# Shaping a Minibinder for a STAS/SEC14 Domain-Containing Protein

A loop tyrosine, its broad ring tipped with a hydroxyl, marks the binding site on a STAS/SEC14 domain-containing protein from Cytophagales. The partner is a helical minibinder of 77 residues. All structures here are computed, so every effect on binding is a prediction rather than a measurement.

Target: MNYERTYTTDHGRTYLNIRYNAIDDYLLINWLGYISPQFVMEGSNAIIEAAVACSTGKFLSDKTSVQGTYRKTNVWLEEDWFPRAMDAGLKFGASLLSENIFSQMSSKDLEERVKGGRLTYKNFKSMNDAVNWLKDKKSI

Starting binder: MTKEEKFARQREWADEKKDEIRAFLAKARAAGRKPTKLELFEFYSELLDENEELADALADDYPDAFEVFVRLFVLPN

Folding the sequences together gives this model.
């Protein structure tokens, strides 16, 4: 199954790409640049849509090109998005950290907020480690 | 748009927002402290979000744009 979607801001800048890796059964999610709270929420909802369309419980959120903070949307992610993601069948999420310290702080805050839930969400510094971790998971 | 052009537009925007910037700094001073770099970064991001076109233009140069903002509009106050 081929699945790829690209999302742009109102001014035409690409901020998100979602692609299904059918070989290893996970969504690859690339976030790009500064992303306002509105587009964080819209992009996060698009991930759930992709998970349902591809019938997968695994995603890799690649934040290496993120240049800002999204910490203020973490409350919404914890309280609204993560419950809906879990209900849609998402079970394992890997997050590949940005080198930007403020983006990293956002990612660490989110990981702590959702720790212990039905969706296992974990930060990684290495793409290889994140992919290997996801490949070991079964998302029936 | 060149990096120089983007930063010139940021300068104009920051001049328009100088009262908001001063108010933010005055709150920290009244509390007997200087804002942390994280607090400044979050304030900058929230203020810039009010100008979606500029925020989008700076999106790929965001760390540098923030450092210029601090140097020109925070440190002198």
């Amino acid at each position: 199954m081929n699945y790829e979607r690209t999302y742009t801001t109102d001014h035409g800048r690409t901020y998100l790409n979602i692609r299904y890796n059918a070989i290893d059964d996970y969504l690859l999610i690339n976030w790009l640049g500064y992303i306002s709270p509105q587009f964080v929420m819209e992009g996060s909802n698009a991930i759930i849509e992709a998970a349902v369309a591809c019938s997968t419980g695994k995603f890799l959120s690649d934040k290496t090109s993120v240049q800002g903070t999204y910490r203020k949307t973490n409350v919404w992610l914890e309280e609204d998005w993560f419950p809906r993601a879990m209900d849609a069948g998402l079970k394992f999420g890997a997050s590949l950290l940005s080198e930007n310290i403020f983006s990293q702080m956002s990612s660490k805050d989110l990981e702590e907020r959702v720790k212990g839930g039905r969706l296992t969400y974990k930060n990684f510094k290495s793409m290889n480690d994140a992919v290997n971790w996801l490949k070991d998971k079964k998302s029936i | 748009m060149t990096k120089e052009e983007k930063f010139a537009r940021q300068r104009e925007w920051a001049d328009e927002k100088k009262d908001e910037i001063r108010a933010f700094l005055a709150k920290a001073r009244a509390a007997g402290r200087k804002p942390t770099k994280l607090e400044l970064f979050e304030f900058y991001s929230e203020l810039l979000d009010e100008n979606e076109e500029l925020a989008d233009a700076l999106a790929d140069d965001y760390p540098d744009a923030f450092e210029v903002f601090v140097r020109l509009f925070v440190l002198p106050n």

That tyrosine is the target's Y34. The site also includes its loop residues T9, H11, R13 and Q67, and its helical residues R71, K72 and F102. Each candidate is built from, and compared with, the best binder so far, called the working design.

## 1. Position 56

With D to Y at position 56, the binder's predicted hold on the target loosens sharply. In helix 3, D56 lies against the target's H11, hydrogen-bonds to T9 and forms a salt bridge with R13. Tyrosine is bulky and uncharged, probably a poor match for this polar niche, and the model finds no reliable binding mode.

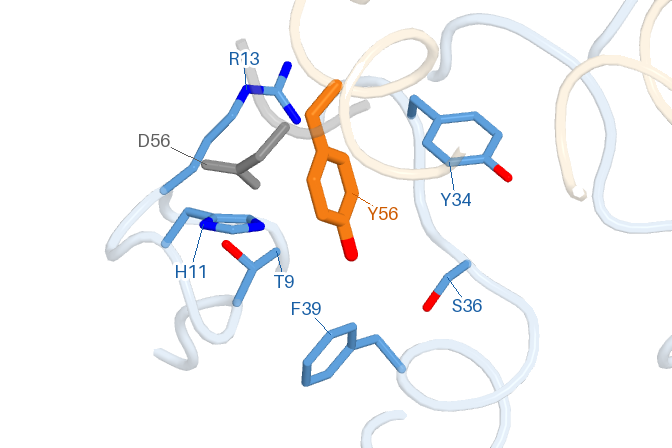
D to Y at position 56 near the target's T9, H11 and R13, with the old side chain gray, the new one orange and target residues blue. Each close-up shows one of several predicted models, with close polar atoms joined by dashes; the text goes by what most predictions agree on, which may be fewer bonds.

## 2. Positions 59 and 61

Benchmarked against the working design, the candidate with A to N at position 59 and D to S at position 61 ranks about equally for predicted binding. N59 keeps alanine's contact with the target's R13 and adds hydrogen bonds to R13 and the Y34 backbone. In the binder's loop, S61 gives up a marginal contact with the target's Q67. The binder's D49 and D56 lose some packing, which may offset the new bonds. Neither substitution is kept.

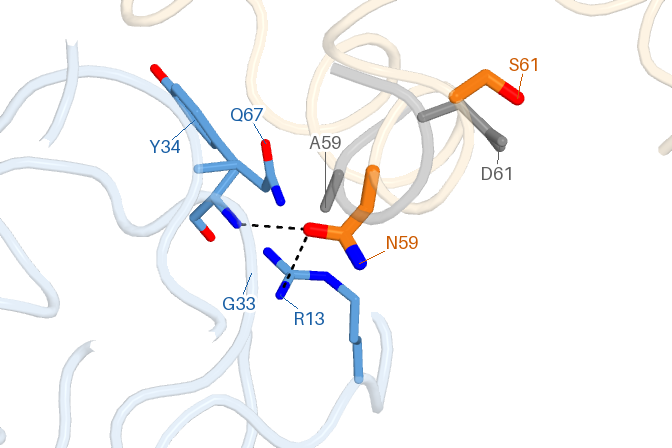
A to N at position 59 and D to S at position 61, with the target's R13, Y34 and Q67.

## 3. Positions 53, 56 and 60

This candidate combines E to S at position 53, D to N at position 56 and D to E at position 60: predicted binding deteriorates greatly. Originally, E53 rests on the target's H11 and the D60 backbone bonds to its Q67. No dependable complex emerges. Asparagine resembles aspartate but cannot form the salt bridge with the target's R13, a plausible cause that the companion changes leave unproven.

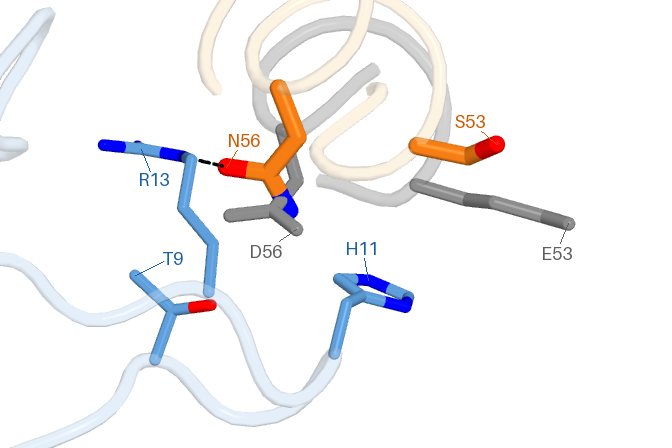
D to N at position 56 and E to S at position 53, with the target's T9, H11 and R13.

## 4. Position 56

If you substitute D to L at position 56, predicted binding goes far down. Leucine is close to aspartate in size, yet offers neither a hydrogen bond to the target's T9 nor a charge for R13. The binder finds no settled placement, suggesting that filling the space is not enough.

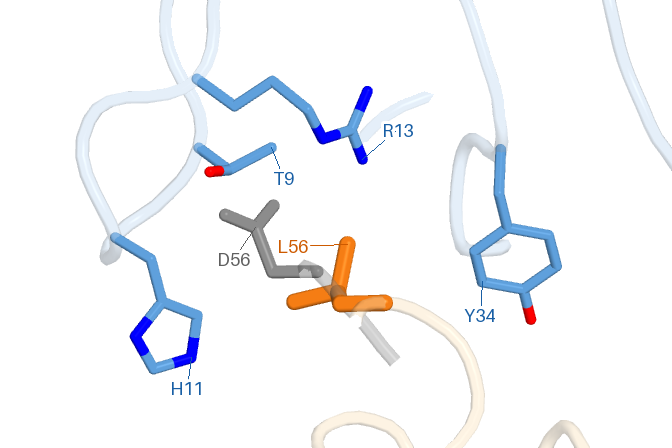
D to L at position 56, with the target's T9, H11, R13 and Y34.

## 5. Position 42

With E to K at position 42, the modeled grip weakens severely. E42, in helix 2, forms a salt bridge with the target's R71. Lysine would put a positive charge near both R71 and the target's K72, and repulsion may explain why no convincing complex forms.

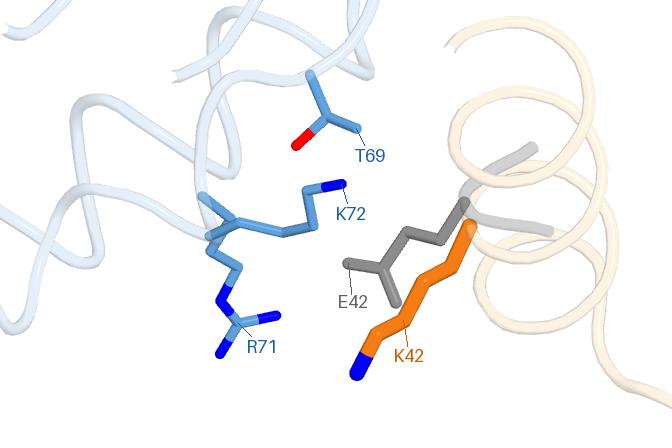
E to K at position 42, with the target's T69, R71 and K72.

## 6. Positions 52 and 64

Against the working design, the candidate with E to S at position 52 and D to E at position 64 ranks far higher for predicted binding. E52, in helix 3, holds its negative charge near the target's acidic D10. Serine removes that pairing and hydrogen-bonds to the target's H11, while the binder's S45 and A59 gain contacts with Y34 on the target.

Position 64, in helix 4, makes no lasting target contact with either side chain. Serine is therefore the likelier cause, though it is not tested alone. Both substitutions enter the working design.

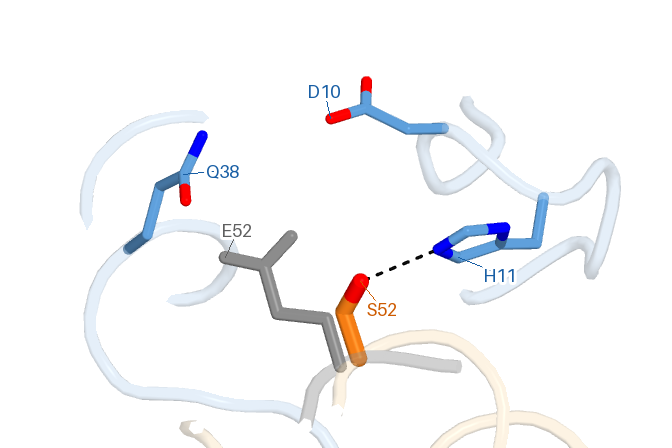
E to S at position 52, with the target's D10, H11 and Q38.

## 7. Position 52

The substitution is S to P at position 52: computed binding deteriorates steeply. Proline only grazes the target's H11, and the hydrogen bonds to H11 from the binder's S52 and the backbone of its E53 both disappear. Lacking a hydroxyl and restricting the backbone, proline probably cannot present this part of helix 3 as serine does.

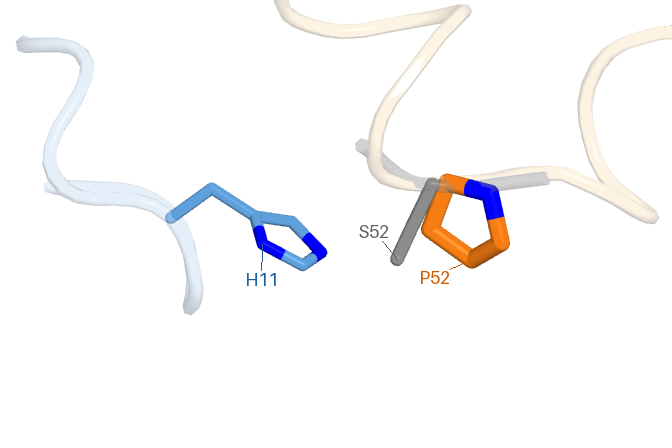
S to P at position 52, with the target's H11.

## 8. Positions 37, 52 and 62

If you combine K to Q at position 37, S to P at position 52 and Y to F at position 62, predicted binding goes down. Q37 touches the target's F102 as lysine does, and P52 again forfeits the bond to its H11. F62 keeps a ring against the target's Y34 and adds contacts with Q67 and G68, but loses a backbone bond to Q67. The decline is milder than with proline alone, though neither companion can be credited individually. None is kept.

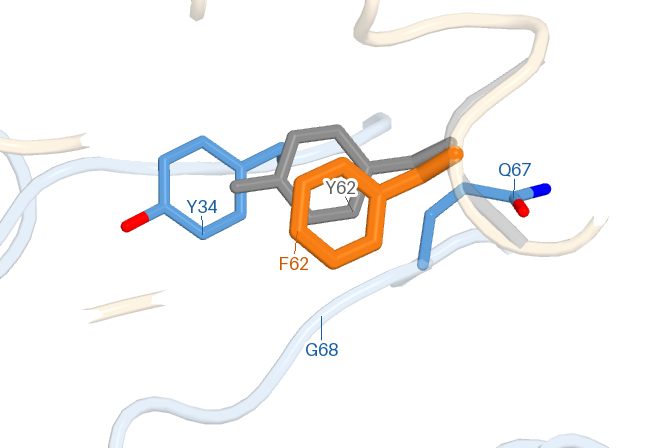
Y to F at position 62, with the target's Y34, Q67 and G68.

## 9. Position 56

With D to Q at position 56, the expected hold becomes much looser. Glutamine can form hydrogen bonds, but it is longer than aspartate and neutral. No trustworthy complex results, so polarity alone seems unable to replace the pairing with the target's T9 and R13.

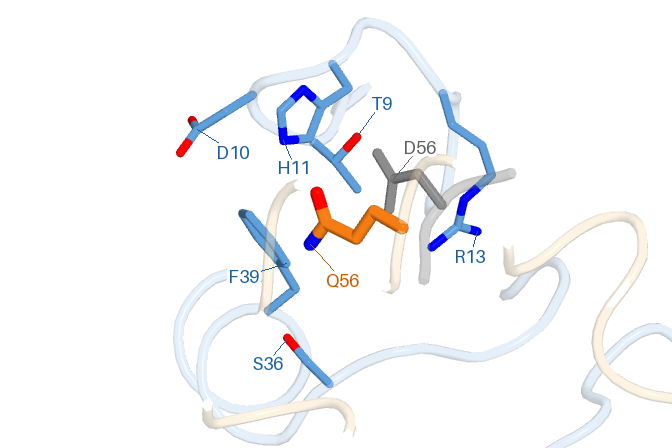
D to Q at position 56, laid onto the earlier design's pose, with the target's T9, H11 and R13.

## 10. Positions 38, 42 and 45

Measured against the working design in the model, the candidate with L to E at position 38, E to W at position 42 and S to L at position 45 ranks far lower for predicted binding. These changes to helix 2 put a charge where leucine meets the target's F102, remove the acid paired with its R71, and enlarge a small residue beside its Y34. Any of them could account for the lack of a well-defined complex.

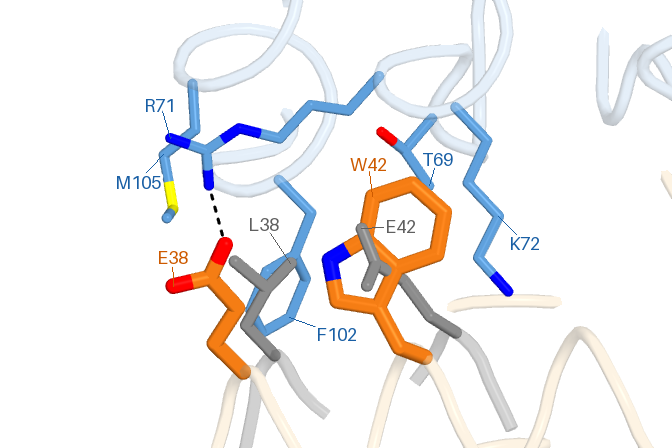
L to E at position 38 and E to W at position 42, with the target's R71, F102 and M105.

## 11. Positions 56 and 59

Here D to L at position 56 accompanies A to W at position 59: predicted binding deteriorates drastically, with no reliable docking. A59 nestles against the target's R13 and Y34, bonding backbone to backbone with the latter. Tryptophan might crowd this approach, but L56 causes a comparable loss alone, so W59 cannot be judged separately.

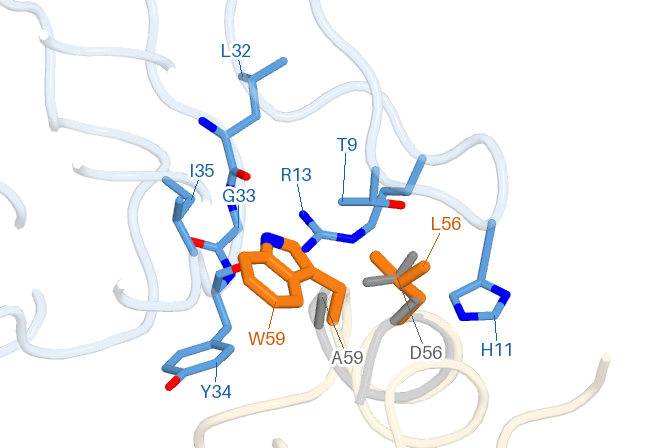
A to W at position 59 and D to L at position 56, laid onto the earlier design's pose, with the target's T9, R13 and Y34.

## 12. Positions 46 and 59

If you make E to D at position 46 and A to M at position 59, computed binding drops heavily, and the binder's placement becomes uncertain. Shortening E46 may strain its salt bridge with the target's K72, while methionine may be too long for the space beside the target's R13 and Y34. The two effects cannot be separated.

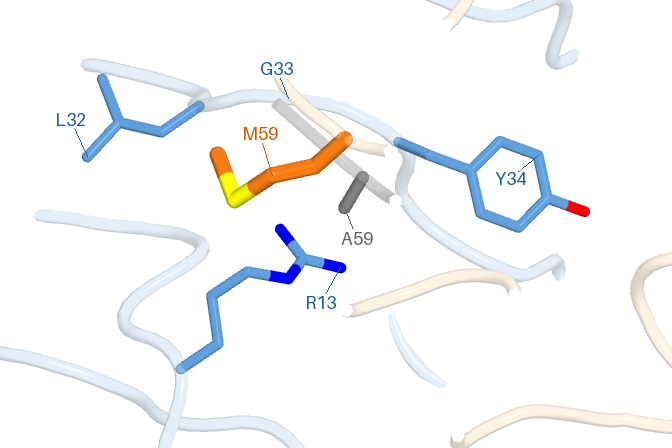
A to M at position 59, with the target's R13, G33 and Y34.

## 13. Position 61

With D to L at position 61, the predicted hold slackens greatly, leaving no credible complex. In the working design, this loop residue bonds to the target's Q67 through its backbone, which leucine could also do, so the contacts do not explain the loss. Serine appears tolerated in candidate 2, hinting that the loop prefers a small polar residue.

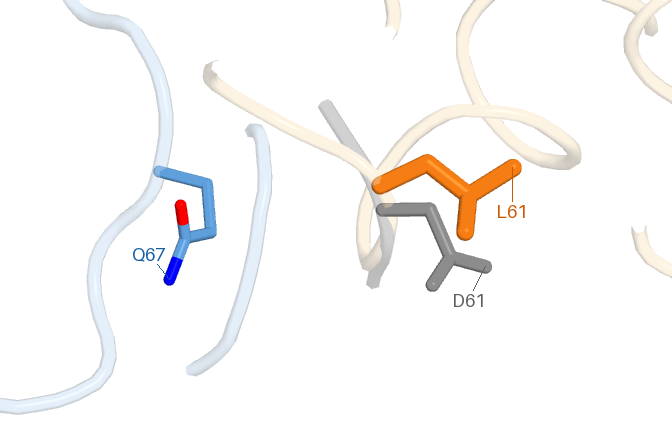
D to L at position 61, with the target's Q67.

## 14. Position 56

Compared with the working design, the candidate with D to S at position 56 ranks much lower for predicted binding. Serine retains a group that could bond to the target's T9, but it is short and has no charge for R13. The complex is again unresolved, pointing to a need for the carboxylate.

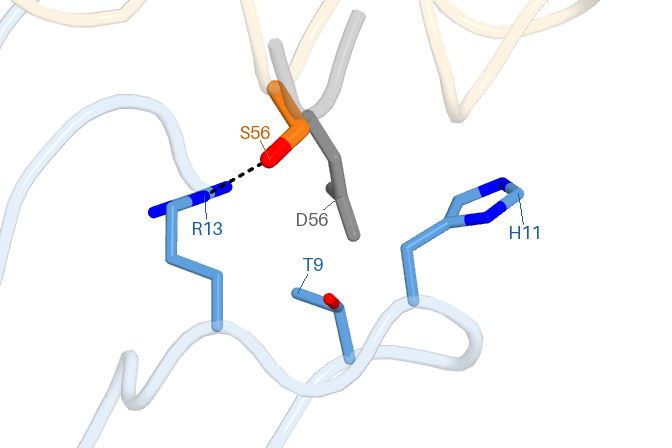
D to S at position 56, with the target's T9, H11 and R13.

## 15. Position 55

The substitution is A to T at position 55: predicted binding improves. A55, in helix 3, has no persistent target contact, whereas threonine reaches the target's Y34, probably filling a small gap beside the ring. The binder's F41, E42 and D49 also gain contacts with the target's Y70, although some packing against its G68 and K72 is lost. T55 joins the working design.

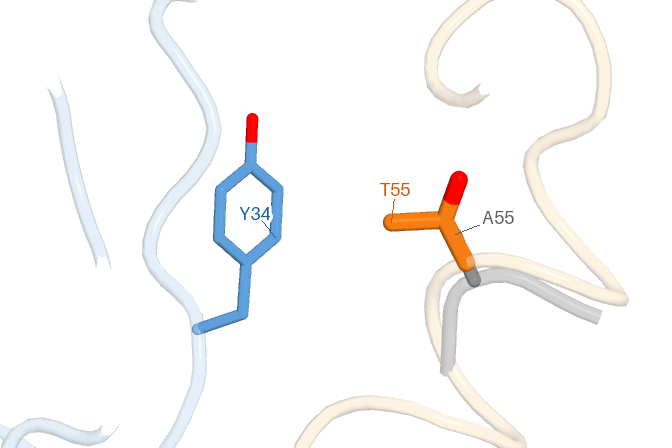
A to T at position 55, with the target's Y34.

## 16. Position 41

If you substitute F to L at position 41, expected binding goes down. In helix 2, F41 lies against the target's Y70 and F102. Leucine keeps F102 but trades Y70 for T69, and the binder's E42 and S45 also lose packing against the target's tyrosines. Leucine's particular shape may seat the helix less well.

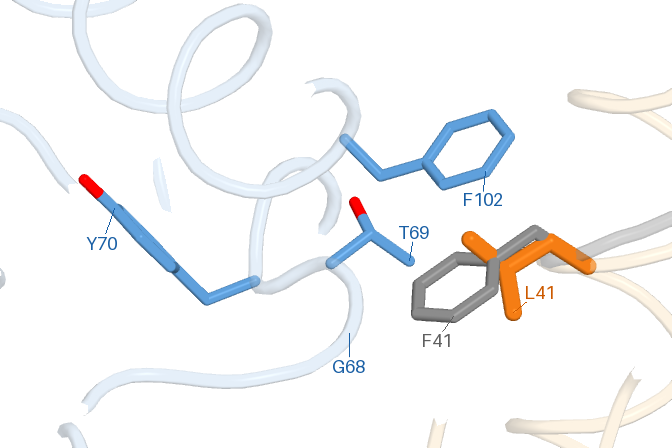
F to L at position 41, with the target's T69, Y70 and F102.

## 17. Position 62

With Y to E at position 62, the modeled hold loosens considerably. Glutamate still touches the target's Y34 and Q67 from helix 4, but a flexible, charged chain probably covers them less well than an aromatic ring. The binder's helix 2 also loses packing against the target's Y70.

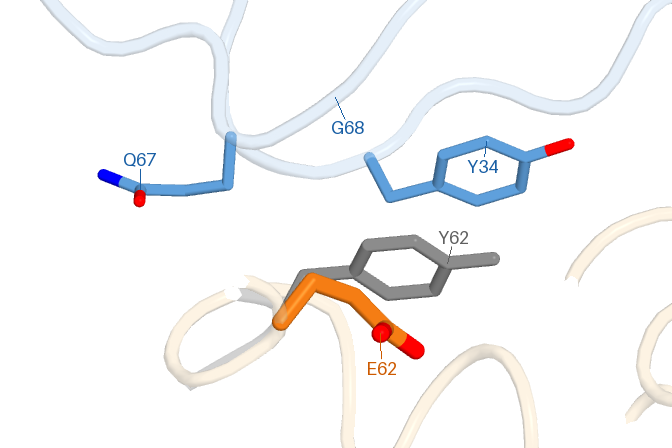
Y to E at position 62, with the target's Y34, Q67 and G68.

## 18. Positions 41, 42 and 63

Benchmarked against the working design, the candidate with F to I at position 41, E to D at position 42 and P to M at position 63 ranks higher for predicted binding. I41 meets the target's T69 and F102, and D42 preserves the salt bridge with its R71. Both give up contact with the target's Y70.

P63 simply rests on the target's Q67. M63 bonds to it through the backbone, plausibly using the amide hydrogen that proline lacks, and extends to the target's N100 and F102. The backbones of the binder's D60 and Y62 also gain bonds to Q67. No substitution is isolated, so the gain belongs to the set, and all three are kept.

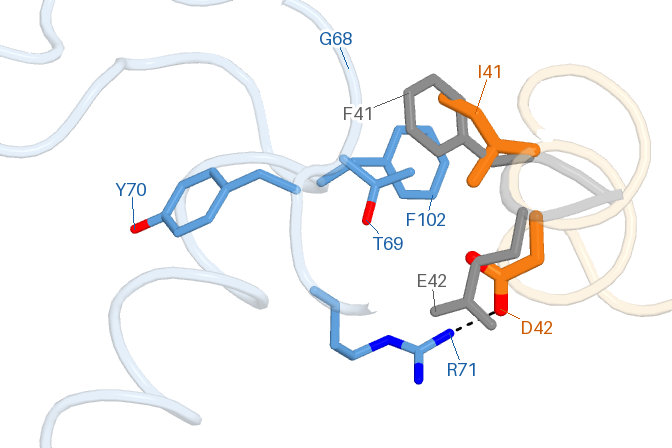
F to I at position 41 and E to D at position 42, with the target's T69, R71 and F102.

## What the target asks of a binder

Candidate 18 is the best design overall and is predicted to bind far better than the start. It carries I41, D42, S52, T55, M63 and E64.

Final binder: MTKEEKFARQREWADEKKDEIRAFLAKARAAGRKPTKLELIDFYSELLDENSELTDALADDYMEAFEVFVRLFVLPN

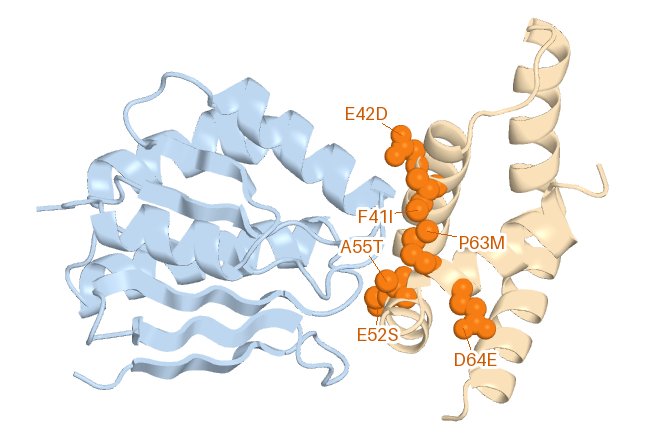
The final complex, with the target pale blue, the binder pale orange and side chains that differ from the start as orange spheres.

The predictions favor two acidic anchors on the binder: aspartate at position 56, facing the target's T9 and R13, and either acid at position 42, facing its R71. Position 52 appears to suit a small, neutral hydrogen-bonding residue, which engages the target's H11 without repelling its D10.

Around the target's Y34, the models favor compact residues at binder positions 45 and 59, threonine at 55, a hydrogen bond from D49 and an aromatic ring at 62. The target's F102 is covered largely by nonpolar side chains, the binder's I41, M63 and F66, while its Q67 takes backbone bonds from binder positions 60, 62 and 63.

The predictions argue against replacing the binder's D56, and against lysine at 42, proline at 52, glutamate at 62, and leucine at 41 or 61. Large residues at 59 are also suspect, although they are tested only alongside other substitutions.